Target, isoform 2 of the rosid co-chaperone protein p23-2: MSRNPEVLWAQRSDKVYLTVALPDAKDISVKCEPQGLFSFSALGAQGERFEFSLELYGKIMTEYRKNVGLRNIIFSIQKEERSWWTRLLKSEEKPAPYIKVDWNKWCDEDEEVNCKS

Starting antibody Fv: VH: EVQLVQSGAEVKKPGSSVKVSCKASGGSFSEFIISWVRQAPGQGLEWMGAILPILGKTNYAQKFQGRVTITADESTSTAYMELSSLRSEDTAVYYCARLNTYNPGKYYWGQGTLVTVSS VL: NFMLTQPHSVSESPGKTVTISCTRSSGSISSSMFQWYQQRPGSAPTTVIYEGSKRPSGVPDRFSGSIDSSSNSASLTISGLKTEDEADYYCQSLGGSFIPSVFGGGTKLTVL

Predicted structure:
């Protein structure tokens, strides 16, 4: 039985950051499709299976950056069009509990040039 | 559904301050943004500022910078907007509004609070 | 820092169609960040369009919204105009992740 890792999100005009809180992840597999599908799976440190699939608000490029750290994995996903999204997901319903705002990366549109990346 | 209930109408002298409260009824503040918008008689809507209570982070419209203070008390689920150095031009209905960080286009408005500034 | 400009007033006869414009002064207009509100005297505003073109539950389908990138403007269109549509209408644009907000000056719709 698979589990959902905690996922933190933030955005910029041109990209979305997803931080997956999964230490020592193995066998990381990502599917990133232009219509906004982002799917993730990996094994945790004890071999337990973690996965999630998100339908993002807007279209994305299939190229992404991945930075694997000790405690988490940071994805930088390019938006197809430069624009600010009103929310992470296409769905207007409250996101699942494992999806949370990344307040450390949170940035107002008017202050984008000064925001921490 | 959470409703916003604001404090009652106030009459103030020029030079004084007013503090309007906005209480979330039937729920809590959790990860909501509380925005303040005013409307002078016969005029349009004017955004004053907002607070994100979970972080205590505020953002103020430049016009009100230095005169407005927005605070929140999570234990009572109440936000406050205080406007100082009142002038007759500050006579307006003051609204609080709640929005979710994951769907911020849908404001949920309080009933409004009339503040009258007159000598 | 940008402004939203609306006509001060518009009028039209019952049954006809009216369009209220809202022009953004600088920066590109985005449908995802754009709302329209209706306000009757003595009442708080209510949402009639959000995210550029979406209607909340309970708003008649004769209300529609659109974005025109070439003129950097939004439009609220009300077809089949009824006397109950007489109200003030405001456009609004939201800022990015932490939400500063800009309202248009408002448009008084008169149904004659």
């Amino acid at each position: 039985m698979s589990r959902n890792p905690e996922v933190l999100w933030a955005q910029r005009s041109d990209k979305v950051y997803l931080t997956v809180a999964l230490p020592d992840a193995k066998d990381i597999s990502v599917k990133c499709e232009p219509q906004g599908l982002f799917s993730f799976s990996a094994l945790g440190a004890q071999g337990e299976r973690f996965e999630f699939s998100l339908e993002l608000y807007g279209k994305i490029m299939t190229e992404y950056r991945k930075n694997v750290g000790l405690r988490n994995i940071i994805f930088s996903i390019q938006k197809e069009e430069r624009s600010w999204w009103t929310r992470l997901l296409k769905s207007e319903e409250k996101p699942a509990p494992y999806i949370k705002v990344d307040w450390n990366k949170w940035c107002d549109e008017d202050e984008e040039v000064n925001c921490k990346s | 559904e959470v409703q916003l209930v604001q404090s009652g109408a106030e009459v103030k002298k020029p030079g004084s301050s007013v503090k309007v409260s906005c209480k979330a009824s039937g729920g809590s503040f959790s990860e909501f943004i509380i925005s303040w918008v005013r409307q002078a008689p016969g005029q349009g809507l004017e955004w004053m500022g907002a607070i994100l209570p979970i972080l205590g982070k505020t953002n103020y419209a430049q016009k009100f910078q230095g005169r407005v203070t927005i605070t929140a008390d999570e234990s009572t689920s109440t936000a406050y907007m205080e406007l100082s150095s009142l002038r007759s031009e500050d006579t307006a209905v003051y609204y609080c509004a709640r929005l979710n960080t994951y769907n911020p286009g849908k404001y949920y408005w309080g009933q409004g609070t009339l503040v009258t500034v007159s000598s | 820092n940008f402004m939203l400009t609306q006509p001060h007033s518009v009028s039209e006869s019952p049954g006809k169609t009216v369009t209220i414009s809202c022009t953004r002064s600088s920066g590109s207009i985005s449908s995802s960040m754009f709302q329209w509100y209706q306000q009757r005297p003595g009442s708080a505003p209510t949402t009639v369009i959000y995210e550029g073109s979406k209607r909340p539950s309970g708003v008649p389908d004769r209300f529609s919204g659109s974005i025109d990138s070439s003129s950097n403007s939004a439009s609220l269109t009300i077809s089949g105009l009824k006397t109950e549509d007489e109200a003030d209408y405001y456009c609004q644009s939201l800022g990015g992740s932490f939400i500063p907000s800009v309202f248009g000056g408002g448009t008084k719709l008169t149904v004659l």

Binder residues are marked HC (heavy chain) or LC (light chain) and numbered sequentially along each chain; unmarked residues are the target's. All structures and outcomes here are computed, not measured.

The site is mostly loops. HC Leu52, Ile54 and Leu55 gather around target Trp103, while HC Tyr102 lies against target Lys94 and Pro95. HC Pro104 and LC Met33 meet the Trp84–Thr86 stretch. Nearby, Arg87 and Glu92 form salt bridges with the binder, and CDR-L3 follows Trp106 through Glu109.

## Mutant 1

Problem: True or false: HC I54M with LC S32L/F98M strengthens predicted binding.

Solution: False; predicted binding weakens. HC Met54 loses hold of Trp103. LC Leu32 touches Trp84 but gives up serine's backbone hydrogen bond there and its Tyr57 contact, and LC Met98 loses the hydrogen bond to Asp108. Any of these losses could matter. We keep the starting design.

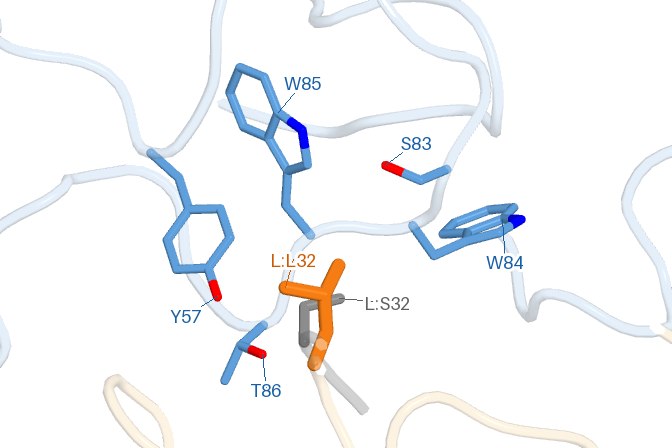
LC S32L near Tyr57 and Trp84, with the old side chain gray, the new one orange and target residues blue. Throughout, dashed lines are the polar contacts of just the one model drawn; the text goes by what most predictions agree on, which may be fewer bonds.

## Mutant 2

Problem: Would HC P104F with LC S32R make binding worse or better?

Solution: Better, by prediction. HC Phe104 keeps proline's Thr86 contact, adds a backbone-to-backbone hydrogen bond there and reaches Trp106. LC Arg32 stays against Tyr57, meets Trp85 and bonds to Ser83 instead of Trp84. Both larger side chains may fill the site better, and we carry both forward.

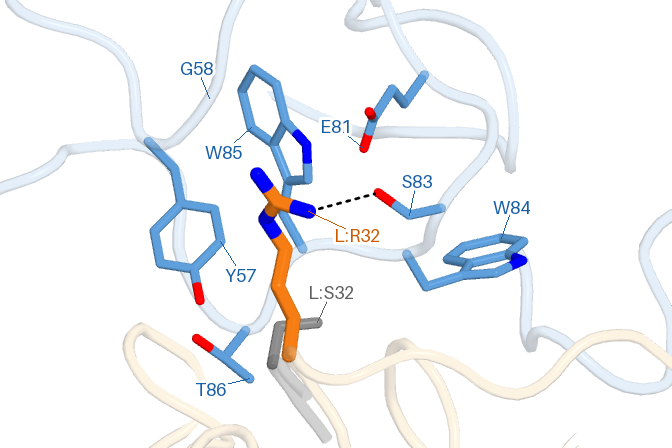
LC S32R with Tyr57, Ser83 and Trp85.

## Mutant 3

Problem: Compared with the best design so far, does HC N103W with LC E51Y improve binding?

Solution: No, predicted binding declines sharply. Beforehand, HC Asn103 rests on Arg87, and LC Glu51 forms a salt bridge with it. Two bulky rings may crowd this polar spot, but the mutant cannot be placed reliably, so its contacts are unknown. We discard it.

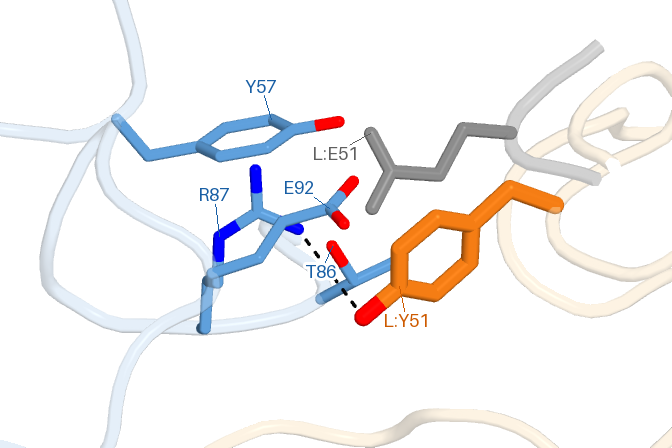
LC E51Y with Tyr57, Thr86, Arg87 and Glu92.

## Mutant 4

Problem: True or false: HC L55W with LC S97R/I99R strengthens binding.

Solution: False; modelled binding gets weaker. HC Trp55 touches Trp103 just as leucine does. LC Arg97 loses serine's hold on Trp106, and LC Arg99 abandons Asp108 and Glu109, only grazing Asp110. Even beside this acidic loop, neither arginine finds a salt bridge. We keep none of these substitutions.

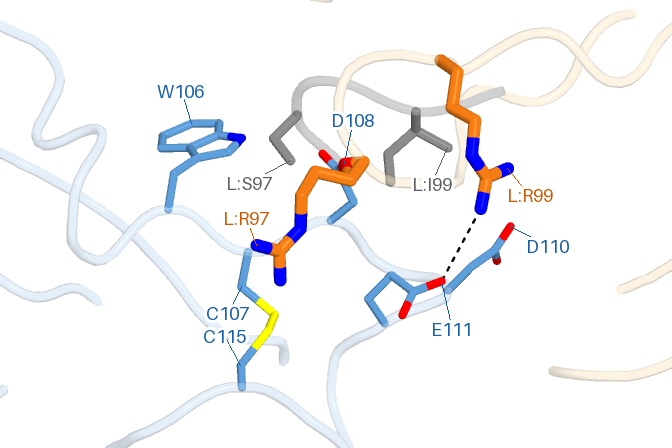
LC S97R/I99R near Trp106, Asp108 and Asp110, with the old binder overlaid on the new pose.

## Mutant 5

Problem: Would HC F104N leave the binder worse or better?

Solution: Far worse in predicted binding, so phenylalanine stays. HC Asn104 still touches and hydrogen-bonds to Thr86 but no longer reaches Trp106. The binder shifts, and CDR-L1 loses contacts with Tyr57, Ser83 and Trp84. This suggests that a nonpolar ring here helps seat the antibody.

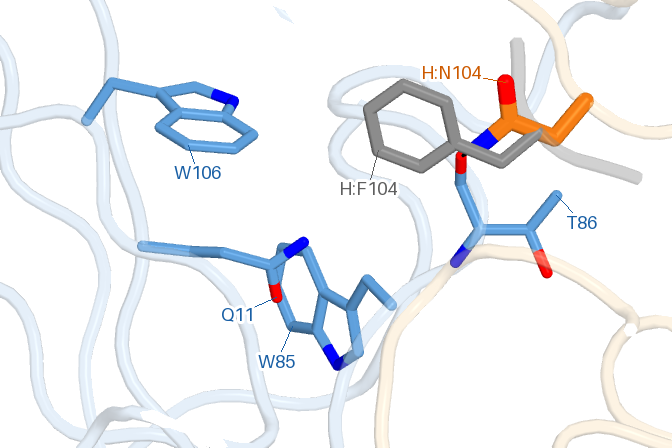
HC F104N with Thr86 and Trp106.

## Mutant 6

Problem: Does LC E51Q bind better than the best design so far?

Solution: No, computed binding declines. Glutamine rests on Thr86 but loses the Arg87 salt bridge and the hydrogen bonds to Tyr57 and Thr86. Since the side chains are similar in size, the missing charge is the likely cause. Glutamate stays.

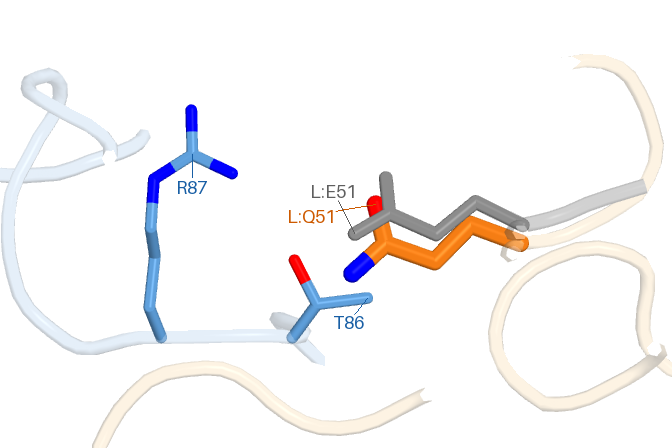
LC E51Q near Thr86 and Arg87, with the old binder overlaid on the new pose.

## Mutant 7

Problem: True or false: HC Y102W strengthens binding.

Solution: True, predicted binding improves. Tryptophan preserves tyrosine's contacts with Lys94 and Pro95 and extends to Glu93. Its broader ring probably covers more of this loop. The substitution comes alone, so it earns the credit, and we carry it forward.

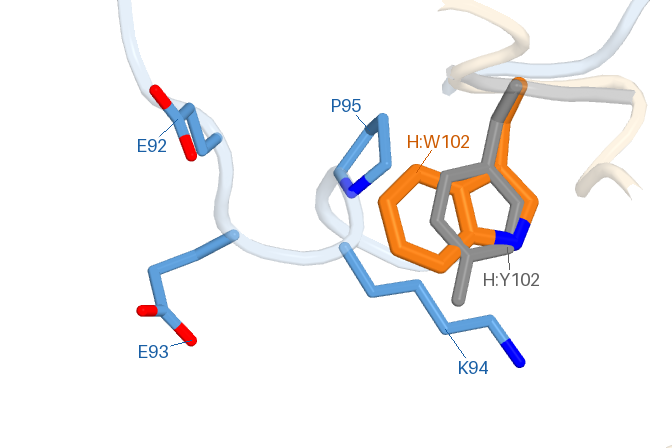
HC Y102W with Glu93, Lys94 and Pro95.

## Mutant 8

Problem: Would HC E31D make binding worse or better?

Solution: Neither, according to the prediction. Both acids form a salt bridge with Lys94, whose flexible side chain presumably accommodates the shorter partner. We keep glutamate.

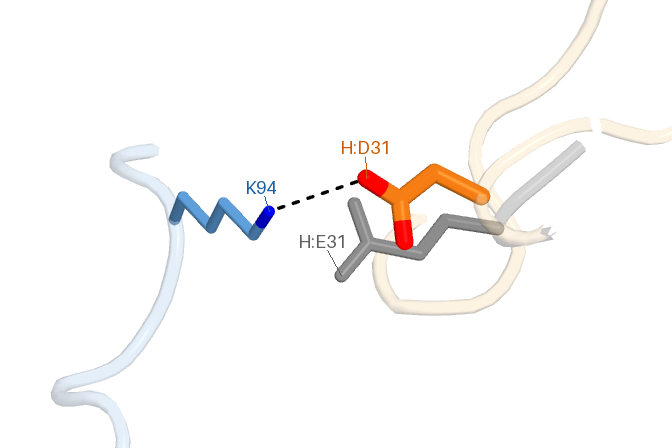
HC E31D with Lys94.

## Mutant 9

Problem: Against the best design so far, does HC L52D/L55F with LC I99L improve binding?

Solution: No, predicted binding falls steeply. Both HC positions still touch Trp103, and LC Leu99 loses only a faint contact with Asp110, so the contacts explain little. Pressing a charged aspartate against tryptophan may be costly, but that substitution is not tested alone. We discard the mutant.

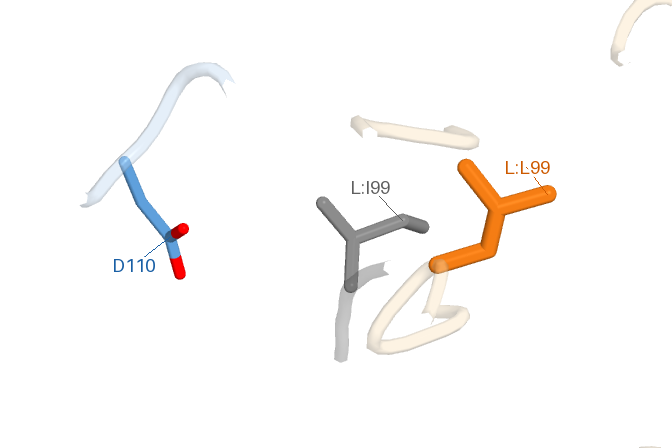
LC I99L with Asp110.

## Mutant 10

Problem: True or false: HC W102L with LC F98W strengthens binding.

Solution: False; modelled binding is much weaker. HC Leu102 keeps Pro95 but exchanges Glu93 and Lys94 for Trp9 and Val101. The binder shifts, and HC Glu31 loses its salt bridge. LC Trp98 gains packing against Trp106 and Asp108, though either substitution could drive the shift. We keep neither.

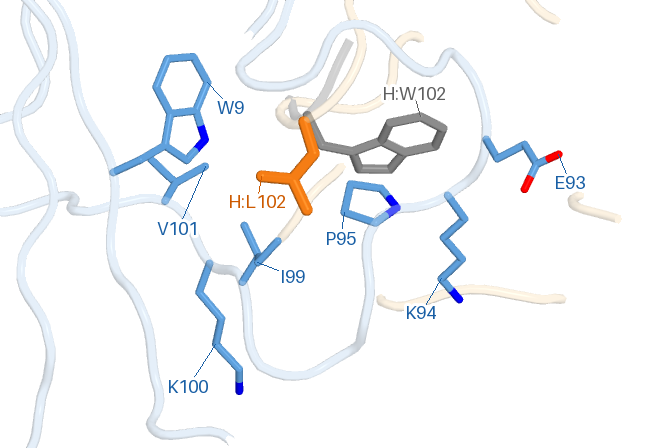
HC W102L with Trp9, Lys94, Pro95 and Val101.

## Mutant 11

Problem: Does HC T101L with LC K54W/G95M bind better than the best design so far?

Solution: No, predicted binding is on a par. HC Leu101 maintains the Trp103 contact, and LC Met95 loses a marginal one with Glu109. LC Trp54 gives up both lysine's attraction to Glu92 and its repulsion from Arg87, effects that may cancel. Nothing carries forward.

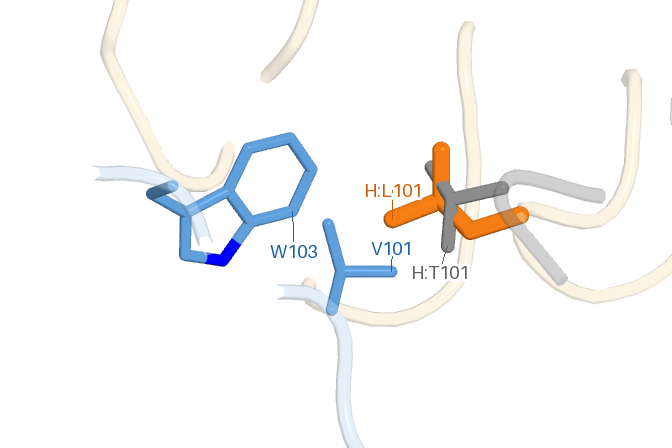
HC T101L with Val101 and Trp103.

## Mutant 12

Problem: Would LC E51D/S97F make binding worse or better?

Solution: Neither, as modelled. LC Asp51 retains the Arg87 salt bridge and the hydrogen bonds to Tyr57 and Thr86, suggesting that charge matters more than length. LC Phe97 loses serine's hydrogen bond to Trp106 but lies against both Trp103 and Trp106. The best design so far stands.

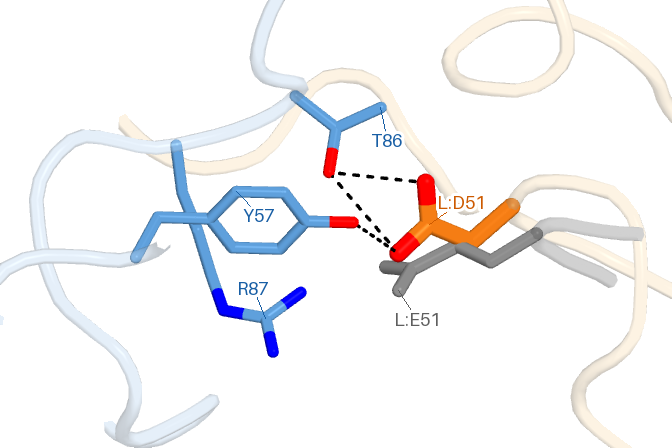
LC E51D with Tyr57, Thr86 and Arg87.

## Mutant 13

Problem: True or false: LC R32Y strengthens binding.

Solution: False; predicted binding is essentially unchanged. Tyrosine trades arginine's contacts with Tyr57 and Ser83 for Trp84 and Glu109, while LC Ser31 gains a hydrogen bond to the Arg82 backbone. The exchange appears even, and arginine stays.

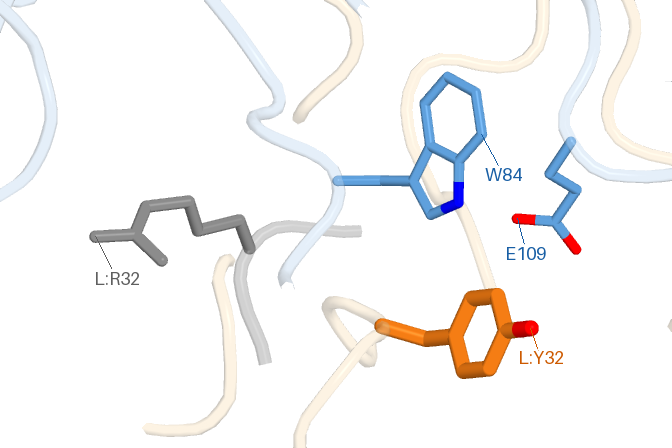
LC R32Y near Trp84 and Glu109, with the old binder overlaid on the new pose.

## Mutant 14

Problem: Would LC S30R/M33P/F98I leave the binder worse or better?

Solution: Better in predicted binding, although the local contacts do not show why. LC Arg30 has no lasting partner, LC Pro33 keeps Thr86 but loses Trp84, and LC Ile98 loses the backbone bond to Asp108. The benefit may be indirect: HC Leu52 and HC Leu55 now reach Trp106, and LC Ile99 settles against Asp110. We carry all three substitutions forward.

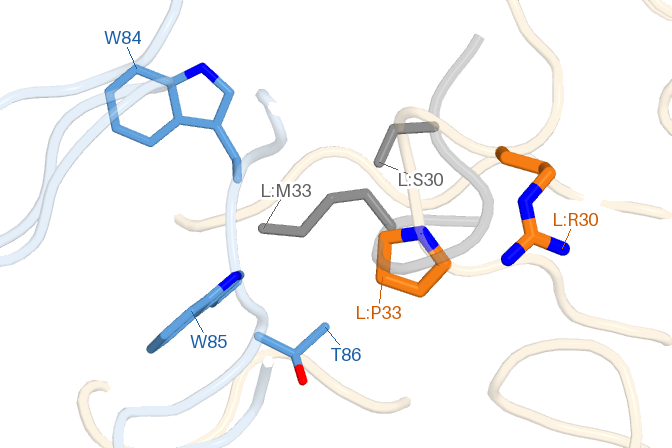
LC S30R/M33P with Trp84, Trp85 and Thr86.

## Mutant 15

Problem: Compared with the best design so far, does HC I54V/T101Y with LC I99N improve binding?

Solution: No, computed binding is about level. Both HC positions keep Trp103, HC Tyr101 adds target Val101, and LC Asn99 gains hydrogen bonds to the Glu109 and Asp110 backbone. However, HC Leu55 and HC Phe104 lose Trp106, perhaps offsetting those gains. We set this mutant aside.

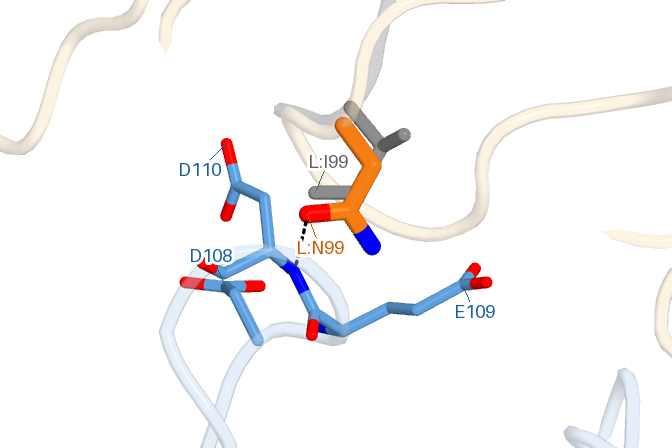
LC I99N with Asp108, Glu109 and Asp110.

## What the target wants

The best design overall is mutant 14: VH: EVQLVQSGAEVKKPGSSVKVSCKASGGSFSEFIISWVRQAPGQGLEWMGAILPILGKTNYAQKFQGRVTITADESTSTAYMELSSLRSEDTAVYYCARLNTWNFGKYYWGQGTLVTVSS VL: NFMLTQPHSVSESPGKTVTISCTRSSGSIRSRPFQWYQQRPGSAPTTVIYEGSKRPSGVPDRFSGSIDSSSNSASLTISGLKTEDEADYYCQSLGGSIIPSVFGGGTKLTVL

It carries HC Y102W/P104F and LC S30R/S32R/M33P/F98I. Its interface is modelled with confidence, and it is predicted to bind far better than the start.

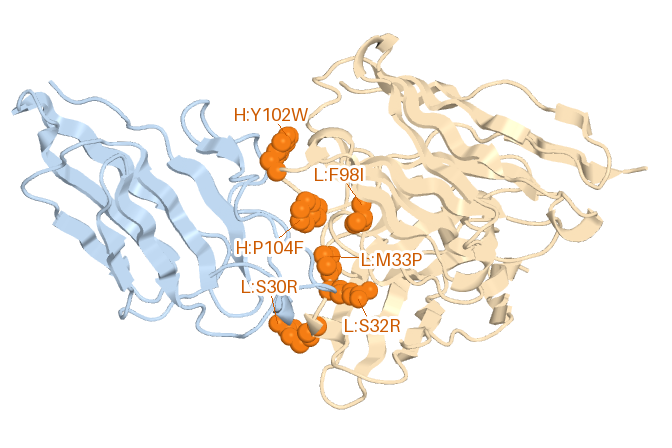
The final complex, with the target pale blue, the binder pale orange and side chains that differ from the start as orange spheres.

The predictions favor large aromatics in CDR-H3: tryptophan at HC 102 over Glu93–Pro95, and phenylalanine at HC 104 spanning Thr86 and Trp106. They also favor an acid at LC 51 facing Arg87, while either acid at HC 31 serves Lys94. With less certainty, because those substitutions come in groups, they favor aliphatic side chains at HC 52, 54 and 55 around target Trp103 and Trp106.

They argue against a small polar residue at HC 104 or a neutral one at LC 51. Grouped substitutions also caution against shrinking HC 102, charging HC 52, or placing arginines at LC 97 and 99 merely because the neighboring target loop is acidic.